# Side-chain swaps in a minibinder against a HAD family phosphatase

This site on a HAD family phosphatase from Coriobacteriales poses a problem of mixed chemistry. Two helices present leucines and an alanine among polar and charged side chains, and an adjoining loop sets a glutamate beside an arginine. A binder has to cover the nonpolar surface while compensating any polar groups it takes out of water.

Target sequence: MCITMNLTPRSQATARSASHRLAPLRPAAAEKPRPLSLDGLRPSSFAFDGAIFDFDGTLANSWNVWHQVDDLFLAQHGFERPADFSKQMAGRSFIEGARWVVETFRLKETPQEVCDQWNALGQRLYKTQVSLLPGALDYLHALKAAGVPIALATTNDPEVLSSLAHLIDFESLFDARLYGCDVARDKRFPDIYEAAARRLNISPASTVVFEDIPQGLQVASSAGFTAVGVLNEDPEQHQSEVRQAAHLTLSHWDQLL

Starting minibinder, 63 residues: GLSEVVRGRHREKVRENGMNEEMAELSFRILEKYEGMPDESFLNYLIFVIEVIKEINEAKQAQ

Modelled complex:
């Protein structure tokens, strides 16, 4: 089911990750050496065979959307979002969170109807409020022009992301697209990254994963990928943990152009 | 707090959409949570918030 548009998994990124601090890269294979600096990520010398991209917070400024959905949904029902709402929603699936909301606010909707309303608000907000991070689209085009295969790996819903068709043509840009519904397990596990690499017919050791959350970076690194952390303007981003979990970090896509 | 430009735009949109005082206050409190957004994005979100809250008011009056 591709109804995992609640960004609750992002809040789970506080899990301990001390054992995954990056060591200096020691490439042992005959494959392309791992990038040791941002120079290896630039079009003049792409030092990898393929790239996997997260979407929200990595390519797009969408980190407010689901908080905004919560605010607007509750306002539609006559409530202001409680201060502890995110804490109460943490660890709940989309439908379990909807059930809790129905019960807590004594709503007349079923939990599924709440999910449908959340999705409708989310799609409207994506279409009207979300932009690509500066330089992101240019970098994707540079990879395509160089013949480097690229994949999308997101826990988001394809219908929500289709509302961004005016900004980015997902089908033509990404050689593979994997969504939350395409894998049994979320980004606490390497499944989506490994599936993306298989779809691109490349090995993890020669593949770069771009991510903005520490857990995804740690998981990708532990699975043999080169993990690149994208630092963004989300006030809730745990930037010190991103730096600890990644082989490299960038604060703006223009650094790679 | 929200700037005088944003406050002025909010008052204008409230008036244009016929919002009562209670709904205008609710929309303002929602908008305050996102005052750190770049101005153009914030004004677009302001318009969106007003539209959503107006839909609530219209649905109640149709009941």

All structures here are predicted, and the binding outcomes are computed from them rather than measured. Each step alters the current lead, the best design so far, which is initially the starting minibinder.

## Helix 3 and its neighbors

Step 1 combines L26I, Y45H and V52Q, and what this does to predicted binding is reduce it sharply. In the current lead, binder L26 on helix 2 rests against target A75. On helix 3, Y45 lies across target Q68, L125 and Q129, and V52 meets target L72 and Q76. The variant has no reliable placement on the target, so its contacts are unknown. More polar side chains may cover the leucines less well, but no single swap can be blamed.

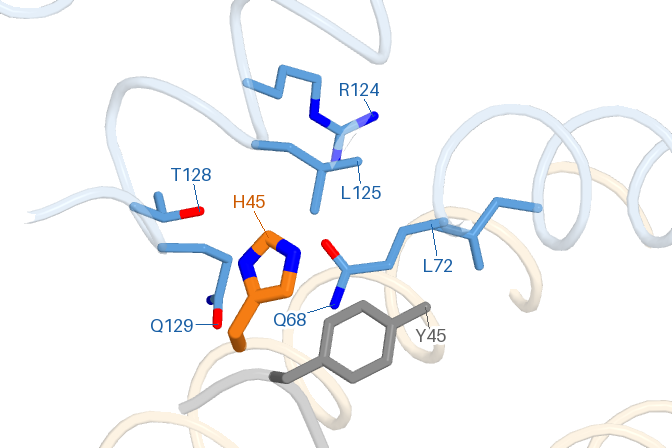
Y45H laid onto the earlier design's pose near target Q68, L125 and Q129, with the old side chain gray, the new one orange and target residues blue. In every panel, a dashed line is a polar contact in that particular model; only those that persist from model to model count as bonds in the text.

Step 2 introduces Y34F and F48Y, giving a modelled affinity that is badly compromised. Binder Y34, in the loop before helix 3, touches target N64 and Q68 and hydrogen bonds to D71 and the backbone of H67 and Q68. Binder F48 sits against target L72, R124 and L125. One swap removes a bonding hydroxyl and the other adds a hydroxyl beside leucines. Either could be costly, though no dependable bound structure emerges to show how.

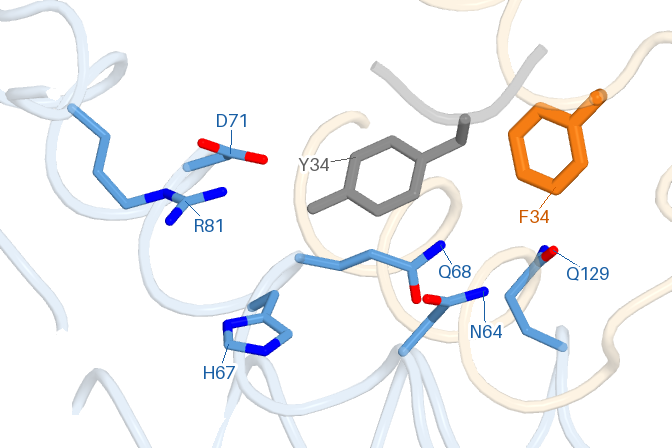
Y34F laid onto the earlier design's pose, with target N64, H67, Q68 and D71.

For step 3, M37R with F48V, the predicted binding verdict is strongly unfavorable. Binder M37 only grazes target N64, Q68 and Q129, and arginine brings a charge to that spot. Valine at 48 has much less reach toward the target leucines than phenylalanine. The variant's position is uncertain, and the result speaks only to the pair.

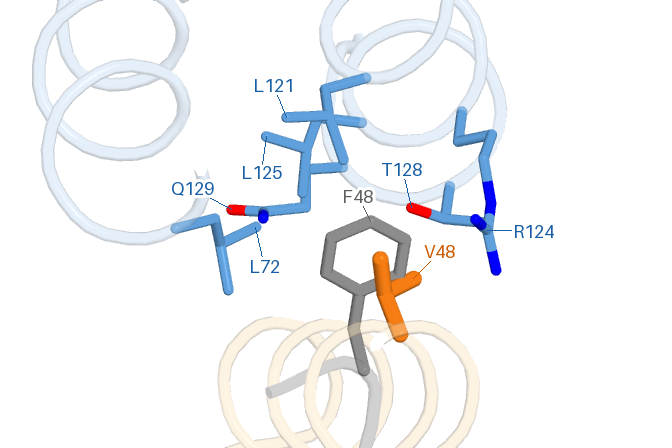
F48V beside target L72, L121, R124 and L125.

Step 4 pairs F48I with E51M, and the effect is a steep reduction in computed binding. Binder 48 trades its ring for a branched chain, while E51, in marginal contact with target R124, loses a charge that complements that arginine. Altered packing or weaker attraction could be responsible, but there is no trustworthy pose to check.

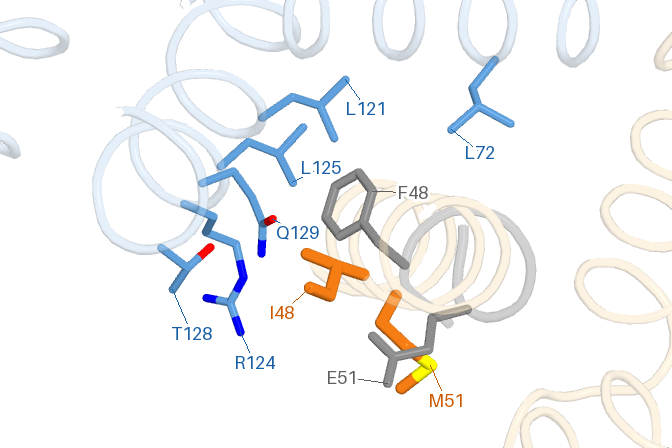
F48I and E51M near target L72, R124 and L125.

In step 5, F48T and V49I give a predicted affinity that is compromised, plainly though less severely than in the preceding steps. Threonine puts a small polar group where the binder's ring met leucines, and isoleucine enlarges V49, which already touches target L72. This variant also fails to settle convincingly on the target. The starting design remains the current lead.

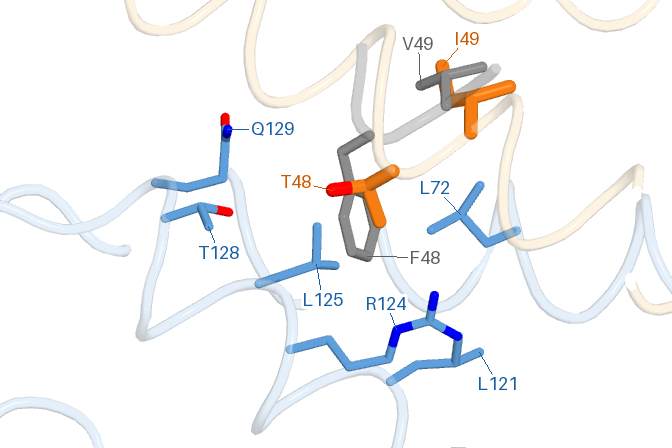
F48T and V49I with target L72, L121 and L125.

## Helix 2 and the charged edge

Looking at step 6, K33Y with M37Y, the computed verdict on binding is strongly unfavorable. Binder K33 forms a salt bridge with target D71, although it also lies near the like charge of target R81. Tyrosine cannot keep that bridge, and a second tyrosine adds a rigid ring to the binder's loop. Losing the charge pair is a plausible cause, but the new contacts cannot be assigned.

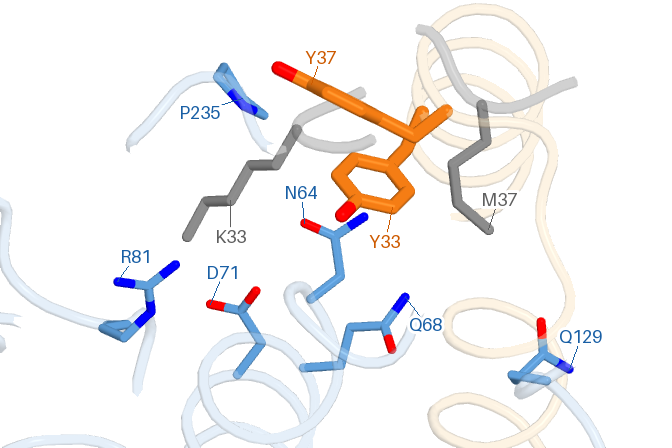
K33Y and M37Y laid onto the earlier design's pose, near target N64, D71, R81 and Q129.

Step 7 makes I30L and K33R, and what they do to predicted binding is improve it greatly. Binder I30 only brushes target D71 and A75, whereas L30 packs against both. R33 keeps the salt bridge to target D71 and remains close to R81. Elsewhere, binder M37 now rests on target Q129, and binder I56 on target A75. Leucine branches farther from the backbone than isoleucine and may seat the helix better, while arginine offers a broader charged group to the aspartate. Their contributions are not separated, and both pass into the current lead.

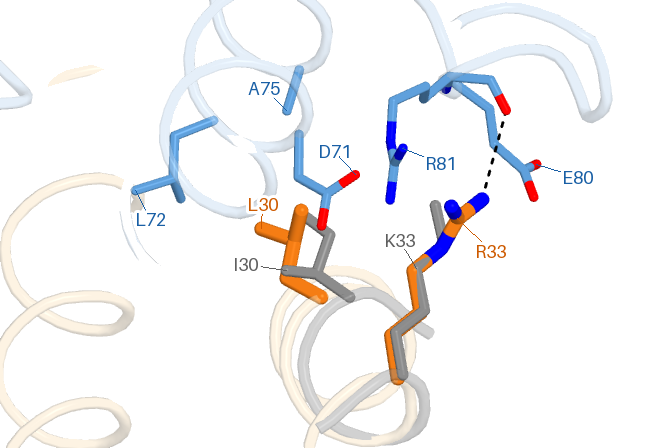
K33R and I30L facing target D71, A75, E80 and R81.

## The loop and its helix 3 partners

Introduced in step 8, Y34H, P38S and A62R give an expected affinity that is severely compromised. Binder H34 retains the tyrosine's packing against target H67 and Q68 and its hydrogen bond to D71, but loses the N64 contact and the bond to the Q68 backbone. Binder M37 also comes away from target Q129. Positions 38 and 62 have no persistent target contact before or after. The lost contacts may matter, or removing proline may loosen the loop, so the fault cannot be pinned on histidine.

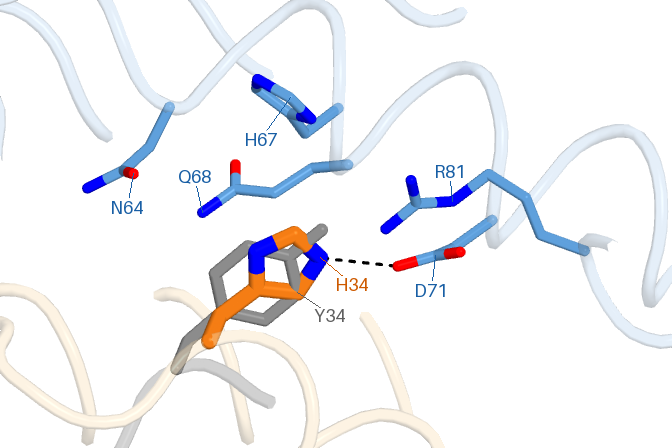
Y34H beside target N64, H67, Q68 and D71.

For step 9, M37L with I53V, the modelled binding verdict is strongly unfavorable. Binder M37 reaches target Q129 in the current lead, and leucine is shorter and less flexible. Binder I53 has no regular partner on the target. The variant cannot be placed with confidence, and the contacts do not explain so large a fall from such mild swaps.

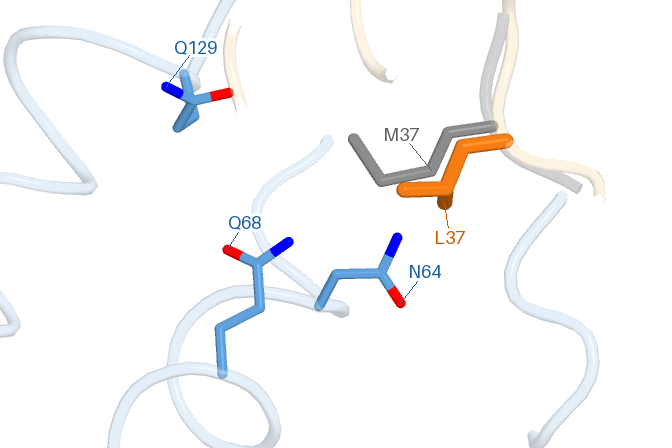
M37L with target N64, Q68 and Q129.

Step 10 brings in Y34F and Y45F, whose effect is to cut predicted binding heavily. Both rings stay, but both hydroxyls go. Binder Y34 hydrogen bonds to target D71 and the Q68 backbone, while binder Y45 lies against target Q68 and L125. No reliable complex results. Y34F is shared with step 2, which suggests that hydrogen bonding at 34 matters, although neither step tests it alone.

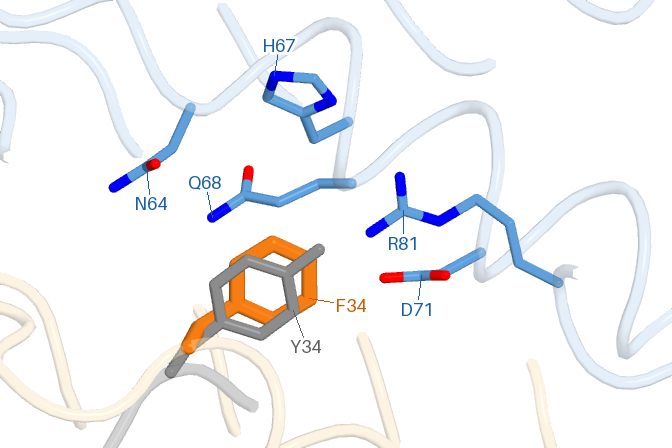
Y34F near target H67, Q68 and D71.

In step 11, Y34H, M37L and F48V give a computed affinity that is improved. Binder H34 again meets target H67 and Q68 and bonds to D71, giving up N64 and the backbone bond. Binder 37, now leucine, shifts from target Q129 to N64. V48 touches only target L125, where F48 also reached L72, L121 and R124. Meanwhile, binder Y45 gains contact with target L72, and the backbone of binder S41 hydrogen bonds to target Q129.

All three swaps join the current lead, although each has appeared in a much poorer variant. They may compensate for one another, with L37 covering the asparagine that position 34 releases and Y45 taking up a leucine that position 48 leaves. Their earlier companion swaps may also have caused those losses.

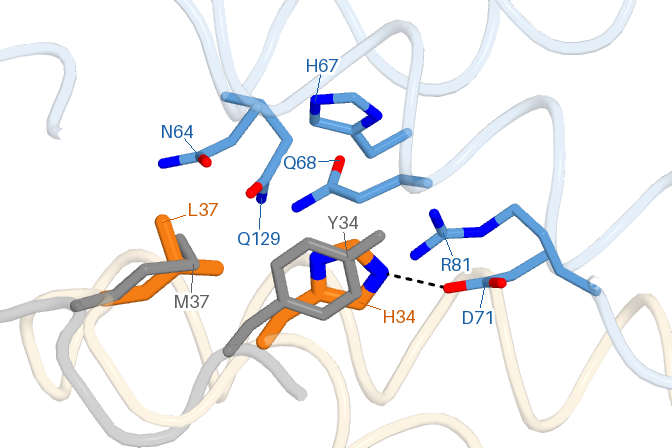
Y34H and M37L among target N64, H67, Q68, D71 and Q129.

Looking at step 12, R33A with H34R, the predicted binding verdict is strongly unfavorable. In the current lead, binder R33 forms salt bridges with target D71 and E80 and hydrogen bonds to the R81 backbone. An alanine side chain can do none of this. Arginine at 34 replaces a compact ring with a long, flexible chain, and the binder has no well-defined pose. Moving the positive charge one position along appears to be no substitute for the original pair.

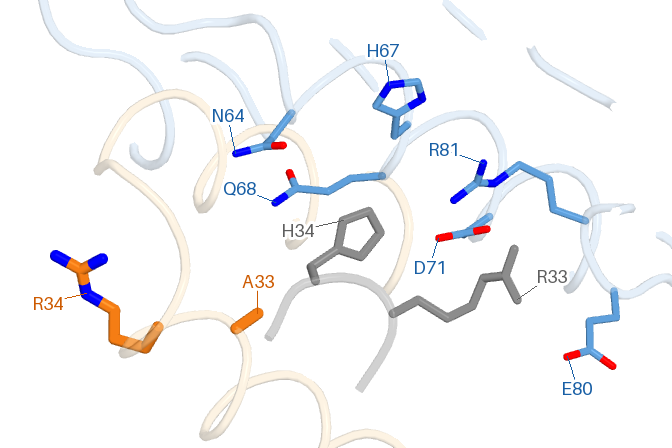
H34R and R33A laid onto the earlier design's pose, with target H67, D71, E80 and R81.

Step 13 tests H34L with Y45F, and what this does to modelled binding is reduce it drastically. Leucine cannot supply the hydrogen bond from binder H34 to target D71. Phenylalanine removes the hydroxyl of binder Y45, which spans target Q68, L72 and L125. The new contacts are unresolved. The result fits a need for a polar group at 34, but Y45F is also present in step 10 and could contribute to both losses.

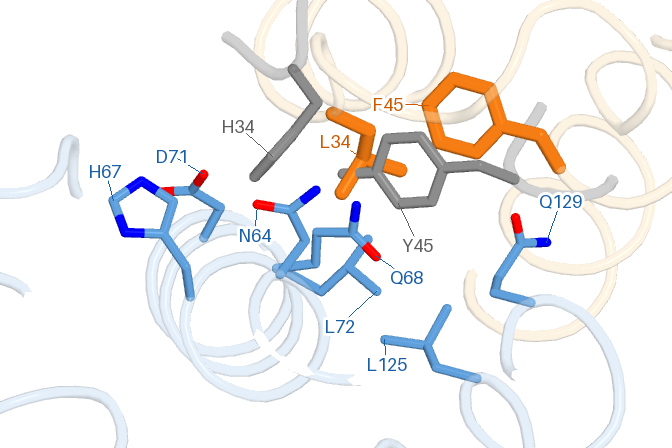
Y45F and H34L near target Q68, D71, L72 and L125.

## The helical face and positions away from it

Introduced in step 14, L30V and V52Q give a predicted affinity that is heavily compromised. Binder L30 presses against target D71, while the shorter valine only skims D71, L72 and A75. Q52 keeps the contacts of V52 with target L72 and Q76, adds L121 and hydrogen bonds to R124. Binder L26, R33 and V49 gain packing against target A75, D71 and L72, respectively. However, R33 loses its bridge to target E80, L37 leaves target N64, and Y45 leaves target L72. The new contacts apparently fail to repay these losses, or the cost of taking a glutamine partly out of water.

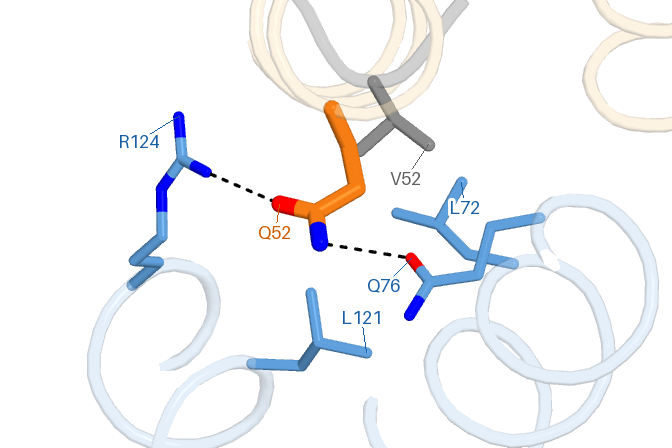
V52Q with target L72, Q76, L121 and R124.

For step 15, R33E with V52L, the computed binding verdict is strongly unfavorable. Binder E33 hardly reaches target D71, and the salt bridges to D71 and E80 disappear along with the bond to the R81 backbone. L52 meets target L72 and Q76, just as valine does. Placing a negative charge near two target carboxylates is the likelier cause, though a cost from the larger leucine is not excluded.

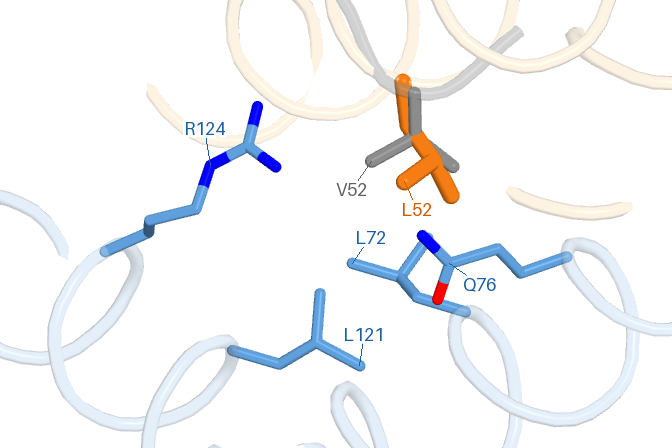
V52L beside target L72 and Q76.

Step 16 combines K13M and I53V, and their effect on predicted binding is to improve it. Neither binder position, 13 on helix 1 or 53 on helix 3, holds a consistent target contact before or after, so the contacts do not explain the gain. An effect on the binder's own packing is possible. I53V also appears in the unfavorable step 9, so it cannot be called helpful by itself. Both swaps are carried forward.

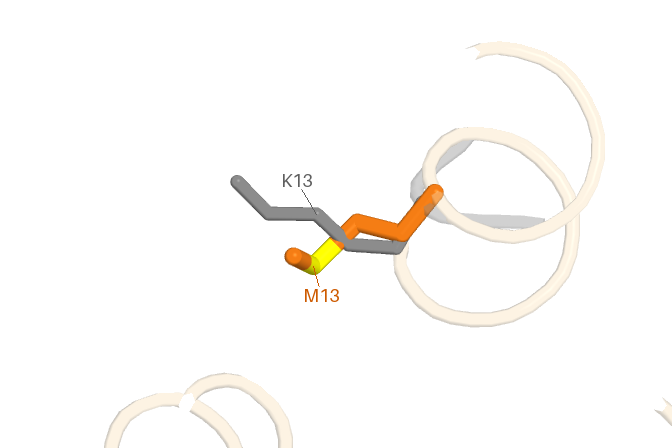
K13M on the binder, with no target residue close enough to be drawn.

## The interface as a whole

The step 16 design is the best overall, with predicted binding far better than that of the start. It carries K13M, I30L, K33R, Y34H, M37L, F48V and I53V.

Final sequence: GLSEVVRGRHREMVRENGMNEEMAELSFRLLERHEGLPDESFLNYLIVVIEVVKEINEAKQAQ

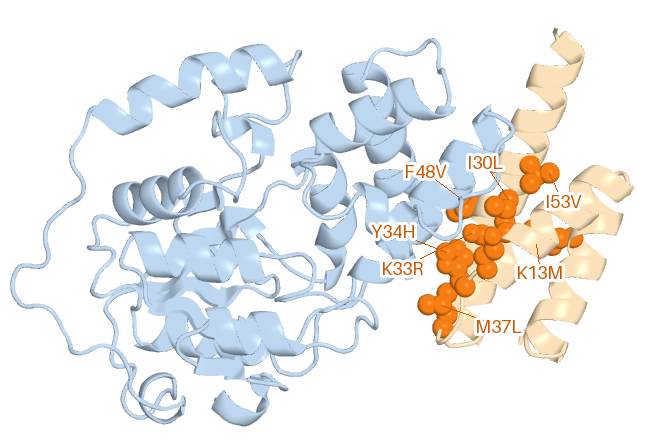
The final complex, with the target pale blue, the binder pale orange and side chains that differ from the start as orange spheres.

The final interface is modelled with confidence. At its charged edges, the predictions favor complementary side chains: binder R29 and R33 opposite target E80 and D71, and binder E51 and E55 opposite target R124. In the loop, they favor a ring at 34 that can hydrogen bond to target D71, either tyrosine or, alongside L37 and V48, histidine.

Between these polar anchors, the favored surface is largely nonpolar. Binder L30 covers target D71, L72 and A75, binder Y45 and V48 share target L125, and binder V52 and I56 line target L72, A75 and Q76. Binder S41 and N44 extend the contact to target Q129 and T128.

The predictions disfavor combinations that remove or reverse the positive charge at 33, put a nonpolar side chain at 34, replace Y45, or put glutamine at 52. Shrinking F48 is favored only together with H34 and L37. Every swap is tested in company, so these preferences are safest applied to groups of side chains, with the charge pairs and the hydrogen bond to target D71 kept intact.